Nanobody substitutions against a Bacteroidota carrier domain-containing protein

The surface that the nanobody covered on this carrier domain-containing protein from Bacteroidota was mostly helical, with many basic side chains and a few hydrophobic ones. Every structure and outcome here was computed, and none was measured in a laboratory.

Target sequence: MQHRKRIAIYRALRKLGVPRDEITLASKFNKDLHFDEKDWICLLFLVESRLNISIDDAEIHPSDSIRDFVQLIEMGSQQKSFKS

Starting nanobody: EVQLLESGGGLVQPGGSLRLSCAASGRTSSLALMAWFRQAPGKERELVSEIENGGSTSYADSVKGRFTISRDNSKNTLYLQMNSLKPEDTAVYYCNAAELGEDDVIEYWGQGTLVTVSS

Here is the predicted structure of the unmutated complex.
Amino acid sequence: MQHRKRIAIYRALRKLGVPRDEITLASKFNKDLHFDEKDWICLLFLVESRLNISIDDAEIHPSDSIRDFVQLIEMGSQQKSFKS
Amino acid sequence: EVQLLESGGGLVQPGGSLRLSCAASGRTSSLALMAWFRQAPGKERELVSEIENGGSTSYADSVKGRFTISRDNSKNTLYLQMNSLKPEDTAVYYCNAAELGEDDVIEYWGQGTLVTVSS
């Protein structure tokens, strides 16, 4: 359970201009949010810097949903919890 | 701004039940994620459960099957139903909410409600 990581992802999406009503776990980056390569680069940068982690962009798929991305970030550090 | 007010804490015997409430007031339509945290004496604050705007929930392993988080959007109220309570559940329970602002995410915290599970 990674509440802090989920908050960081939502914050990054808002920073990129994603409307708040499109920020749902079911929203798909390609289909619903229309992410291009630049959007992905920016999202990864914001999340990596806020969480102080490194994300392997080879694990990112254009058809991913926000849920998939949250799970990727949570699995990448599953043996470690962030504290508030 | 959003204001969170917890209630429902108290003293209960092991095996008992309590229902915590968190009334949210103010700009509540932008709340994307709500959660319950707890902090036992001498320990760090830990996430207990969270619920997303779409209804998806998650639970800490230590409470799974015993606690149920829910949200009544018509009353802007978050609930935590706590069943089969154990002494290790003794803590101050805090309500947390994340608001999706214009270009930021803002977190709000309640002041906490004490739950004591003691024989």

Residues are numbered sequentially along each chain, without an antibody numbering scheme. All substitutions were in the binder, and the starting design served as the first running best.

1. The call for L100G, in CDR3, was that predicted binding went down. Neither the starting design nor the variant could be placed reliably on the target, so contacts could not explain the drop. Leu100 stayed.

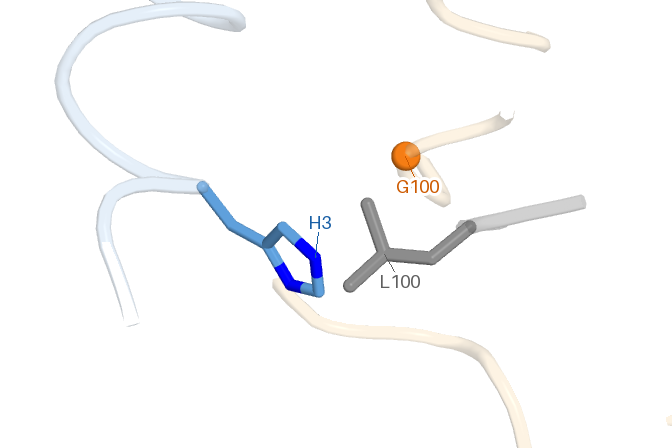
L100G near target His3, with the old binder laid onto the new pose; in the close-ups the old side chain is gray, the new one orange and target residues blue. The close-ups each come from a single predicted structure, whose polar contacts are dashed; only those that persist from model to model count as bonds in the text.

2. When S30W was introduced in CDR1, the computed verdict was improvement. With Ser30 the binder's placement had been uncertain, whereas Trp30 rested against target Arg20 and Asp21. A broad indole ring can cover far more surface than serine, and it may have helped anchor the binder. This variant became the running best.

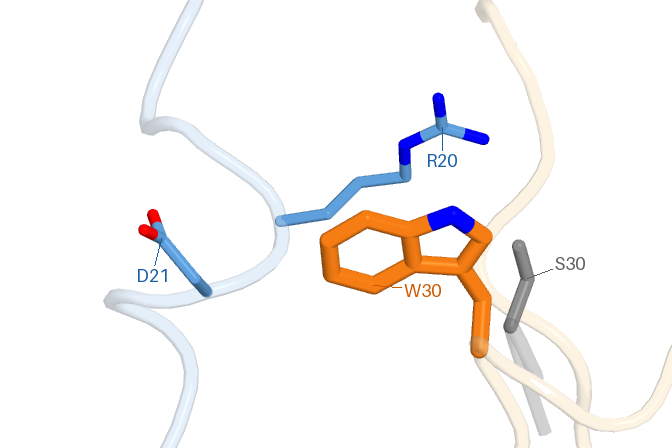
S30W with target Arg20 and Asp21.

3. Predicted affinity following L33F, also in CDR1, turned out essentially unchanged. Leu33 lay against target His3 and Arg6, and phenylalanine reached target Ile7 and Tyr10 as well. Binder Glu52 gained a salt bridge to target Arg6 and a hydrogen bond to target Tyr10, while binder Glu107 met target Ile7. Why these additions brought no benefit was unclear, and leucine was retained.

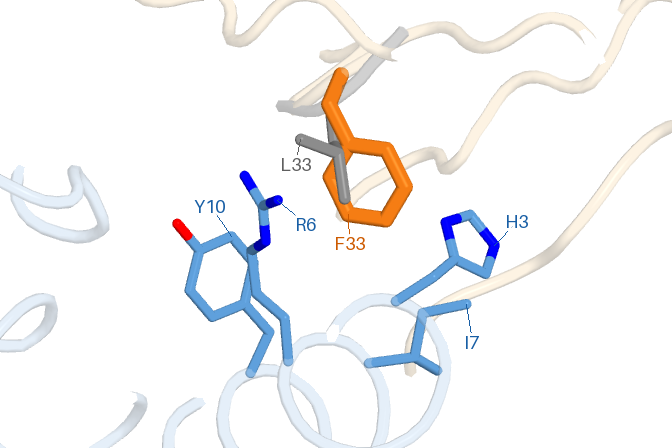
L33F with target His3, Arg6, Ile7 and Tyr10.

4. With S56E introduced in CDR2, modelled affinity rose. Serine had hydrogen-bonded to target Arg67; glutamate formed a salt bridge with it and packed against both that arginine and target Leu25. Binder Glu52 also engaged target Arg6 and Tyr10, although binder Leu100 left that tyrosine. A longer, negatively charged side chain appeared to suit this basic spot, and S56E joined S30W in the running best.

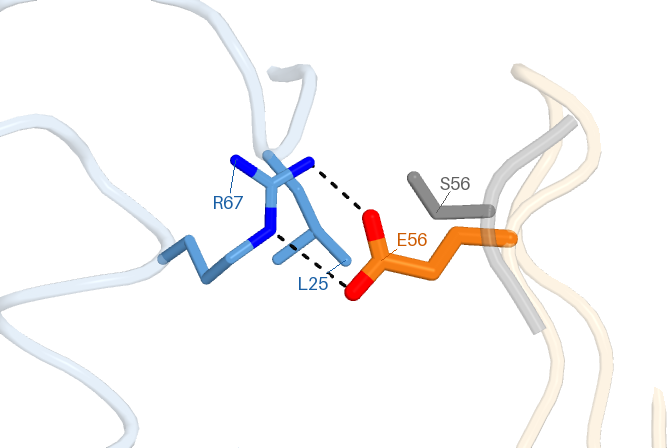
S56E with target Leu25 and Arg67.

5. For Y59W, in CDR2, the prediction was flat. Neither aromatic side chain made lasting contact with the target, so the larger ring probably had nothing to add. Tyr59 was kept.

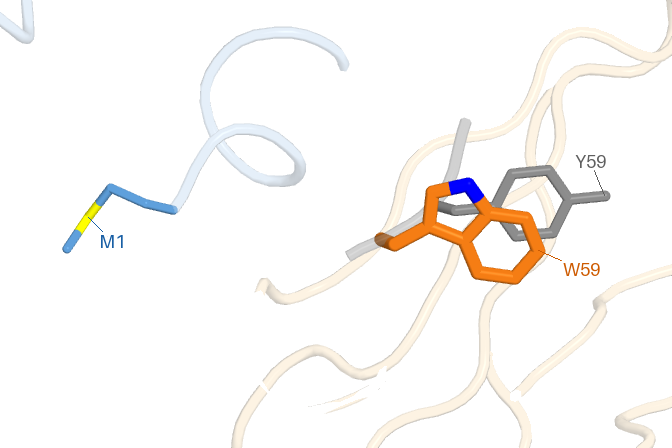
Y59W with target Met1.

6. Once E50L was introduced in CDR2, the model's verdict was improvement. Glutamate had made a hydrogen bond to target His3 and a salt bridge to target Arg6; leucine instead nestled against both and against target Gln2. Binder Ser58 gained a hydrogen bond to that glutamine, while binder Ala32 lost touch with target Tyr10 and binder Glu107 lost its hydrogen bond to target His3. Burying a charge costs favorable interactions with water, so a nonpolar side chain may have fitted better here. E50L entered the running best.

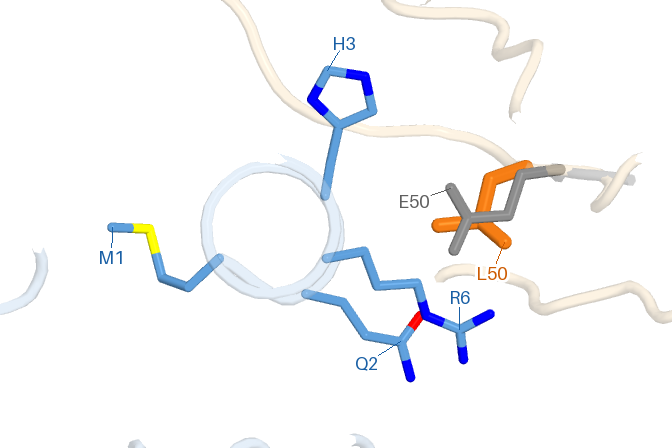
E50L with target Met1, Gln2, His3 and Arg6.

7. Expected affinity following N96K, in CDR3, turned out far lower. Lysine hydrogen-bonded to target His3, as asparagine had, and also pressed against it. However, binder Leu33 and Leu47 lost their hold on that histidine, and binder Ser58 lost its bond to target Gln2. New contacts from binder Ala32 to target Tyr10 and binder Glu107 to target Arg11 did not compensate. The long, charged chain probably disrupted the fit around the histidine, and Asn96 remained.

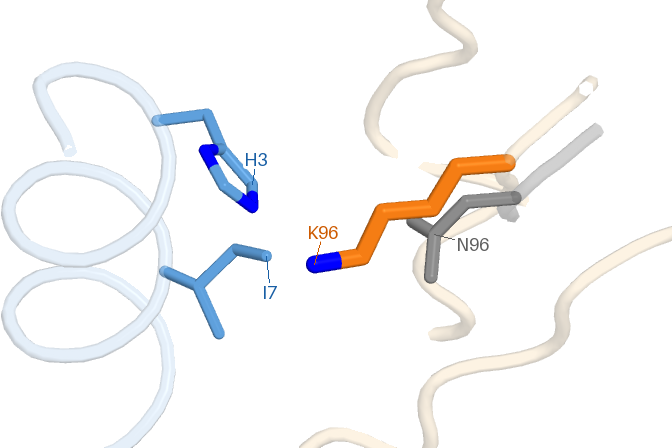
N96K with target His3 and Ile7.

8. With L50V introduced, predicted affinity fell. Leu50 had packed against target Gln2, His3 and Arg6, but valine only grazed target Met1. The bond from binder Ser58 to target Gln2 disappeared, although binder Ala32 and Glu52 gained packing against target Tyr10 and Arg6, respectively. Nonpolar character apparently needed to come with leucine's reach, so Leu50 stayed.

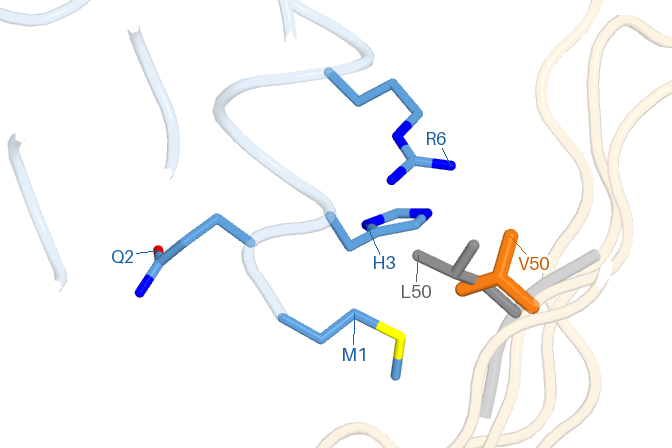
L50V with target Met1, Gln2, His3 and Arg6.

9. The computed call for D103G, in CDR3, was that binding stayed about level. Asp103 had a backbone hydrogen bond with target Lys15, whereas glycine merely brushed target Arg14 and Lys15. Binder Glu102 also lost its backbone bond with that arginine. These links seemed dispensable, but the running best was left as it was.

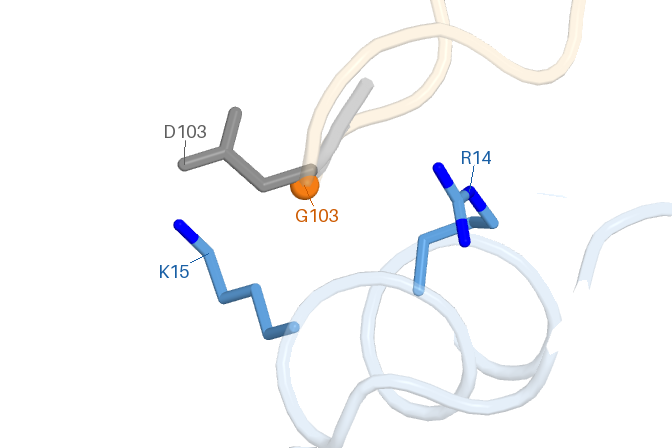
D103G with target Arg14 and Lys15.

10. When E102D was introduced in CDR3, the predicted verdict was no real change. Aspartate preserved the backbone hydrogen bond with target Arg14 and added a salt bridge to target Arg20. Water competes strongly for exposed charges, which might explain why the new pair was worth little. Glu102 was retained.

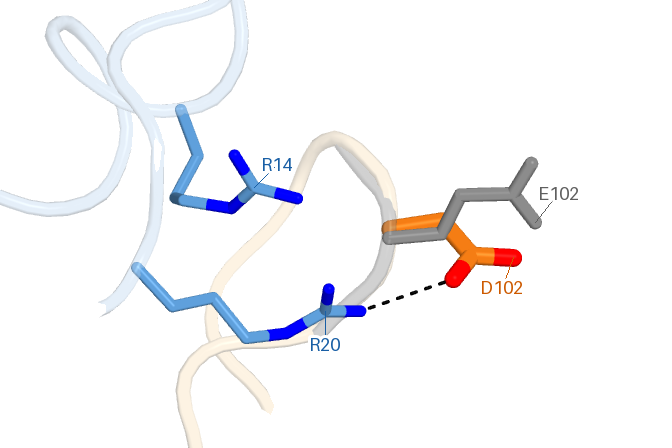
E102D with target Arg14 and Arg20.

11. Modelled affinity following D104G, in CDR3, turned out much the same. Asp104 had leaned on target Arg11 and formed a salt bridge with it; glycine made only glancing contact with target Arg11 and Arg14. Binder Asp103 also lost its backbone bond with target Lys15. This acidic stretch evidently tolerated change, though the substitution was not carried forward.

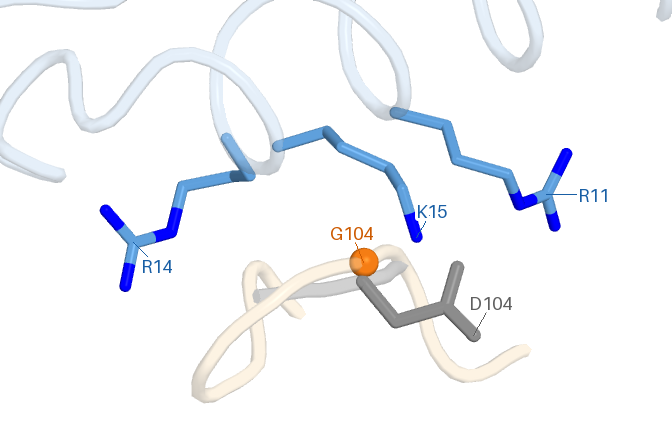
D104G with target Arg11, Arg14 and Lys15.

12. With L33K introduced, computed affinity fell steeply. In the running best, Leu33 sat against target His3 and Ile7, but the lysine variant had no dependable binding arrangement. Since phenylalanine had been tolerated, the likely trouble was a positive charge at a hydrophobic contact near target Arg6. Leu33 stayed.

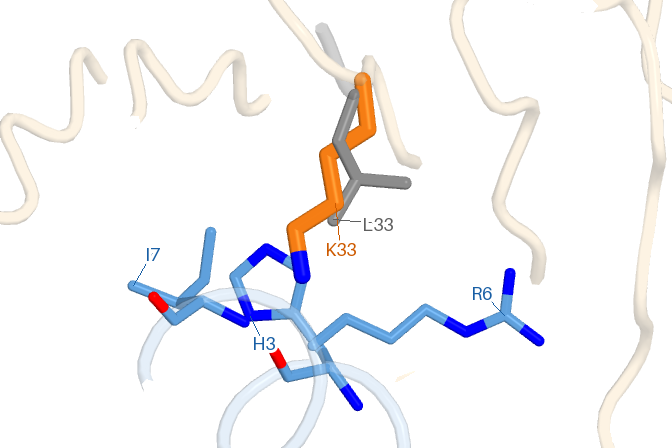
L33K with target His3, Arg6 and Ile7, the variant laid onto the earlier design's pose.

13. For G101A, in CDR3, the call was flat predicted binding. Both residues made a backbone hydrogen bond with target Arg14, and the added methyl group apparently neither helped nor interfered. Gly101 was kept.

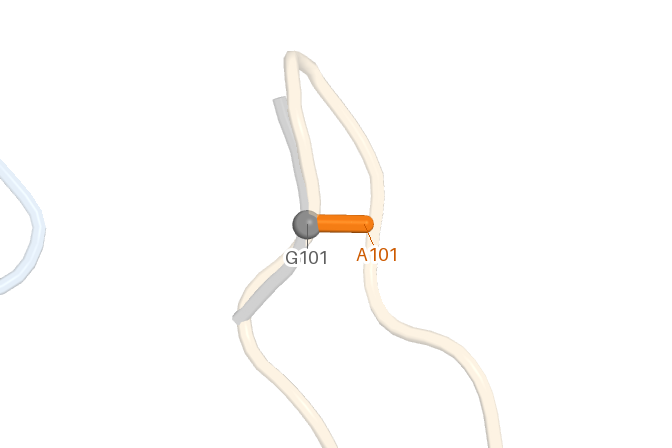
G101A, with no target residue close enough to be drawn.

14. Once E56I was introduced, the modelled verdict was impairment. Isoleucine still lay against target Leu25, but it could not replace glutamate's salt bridge to target Arg67. Together with the earlier result for serine, this suggested that the negative charge mattered here. Glu56 remained.

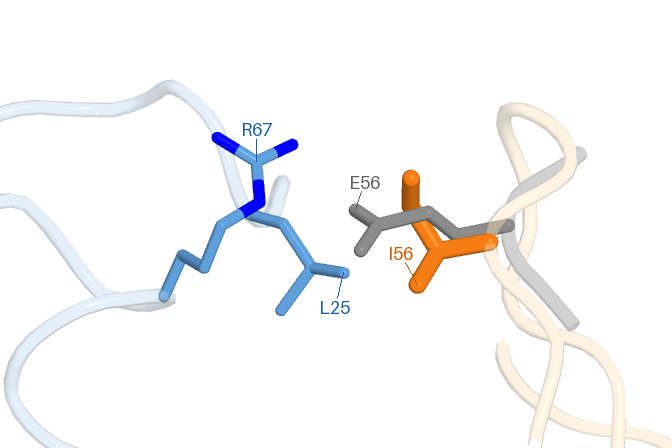
E56I with target Leu25 and Arg67.

15. Predicted affinity following L100I turned out lower. Like leucine, isoleucine packed against target Arg14, Arg20 and Ile23, and it added a backbone hydrogen bond with that second arginine. Binder Asp103 lost its bond with target Lys15, but that loss had been tolerated before. The contacts therefore gave no clear explanation, and Leu100 was retained.

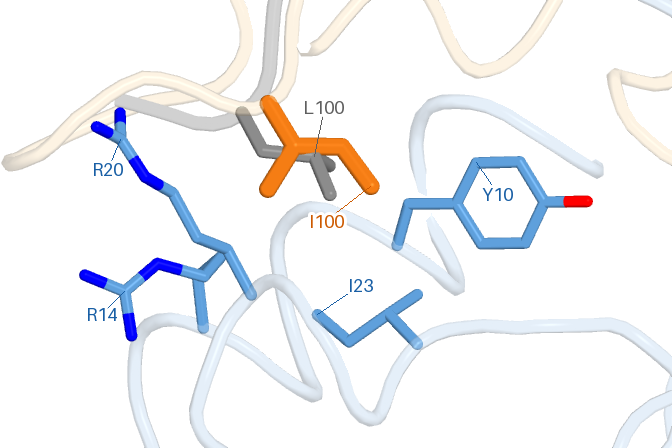
L100I with target Tyr10, Arg14, Arg20 and Ile23.

16. With E52D introduced in CDR2, expected affinity fell. Glu52 had formed a salt bridge with target Arg6, hydrogen-bonded to target Tyr10, and packed against that tyrosine and target Leu25. Aspartate kept only the leucine contact, and binder Ala32 and Leu100 touched the tyrosine instead. The acid was probably too short to reach its polar partners, so Glu52 stayed.

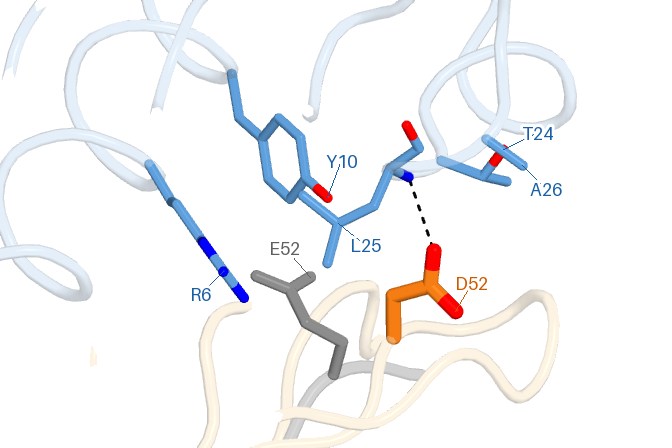
E52D with target Arg6, Tyr10, Thr24, Leu25 and Ala26.

The best design overall carried S30W, E50L and S56E. It had a confidently modelled interface and was predicted to bind far better than the starting nanobody.

Final nanobody: EVQLLESGGGLVQPGGSLRLSCAASGRTSWLALMAWFRQAPGKERELVSLIENGGETSYADSVKGRFTISRDNSKNTLYLQMNSLKPEDTAVYYCNAAELGEDDVIEYWGQGTLVTVSS

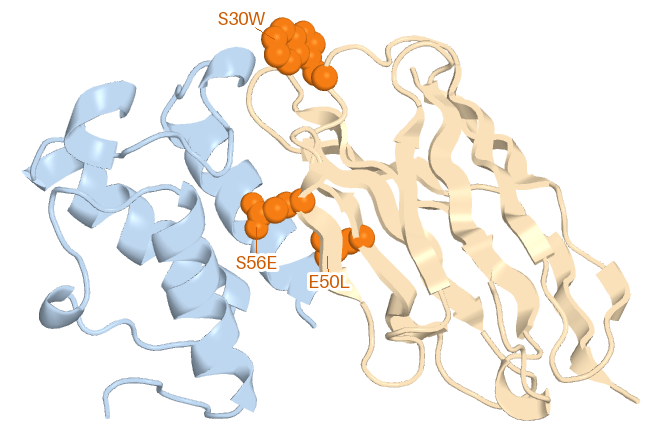
The final complex, with the target pale blue, the binder pale orange and side chains that differ from the start as orange spheres.

Against this target, the predictions favored a snug, uncharged setting for target His3: leucine at binder position 50, leucine or phenylalanine at 33, and asparagine at 96, supported by framework Phe37 and Leu47. They also favored tryptophan at binder position 30, against target Arg20 and Asp21, and leucine at 100, against target Arg14, Arg20 and Ile23. Glutamate was preferred at binder positions 52 and 56, where it reached target Arg6 and Arg67, respectively. Binder Val105 covered target Ile7, Tyr10 and Arg11 but was never varied, while positions 59 and 101 to 104 tolerated the single changes tried.

The predictions argued most strongly against lysine at binder position 33 or 96. They also disfavored shortening Leu50 or Glu52, removing the charge at 56, and replacing Leu100 with glycine or isoleucine. Even on this basic surface, a salt bridge did not guarantee better predicted binding: its value depended on where it sat.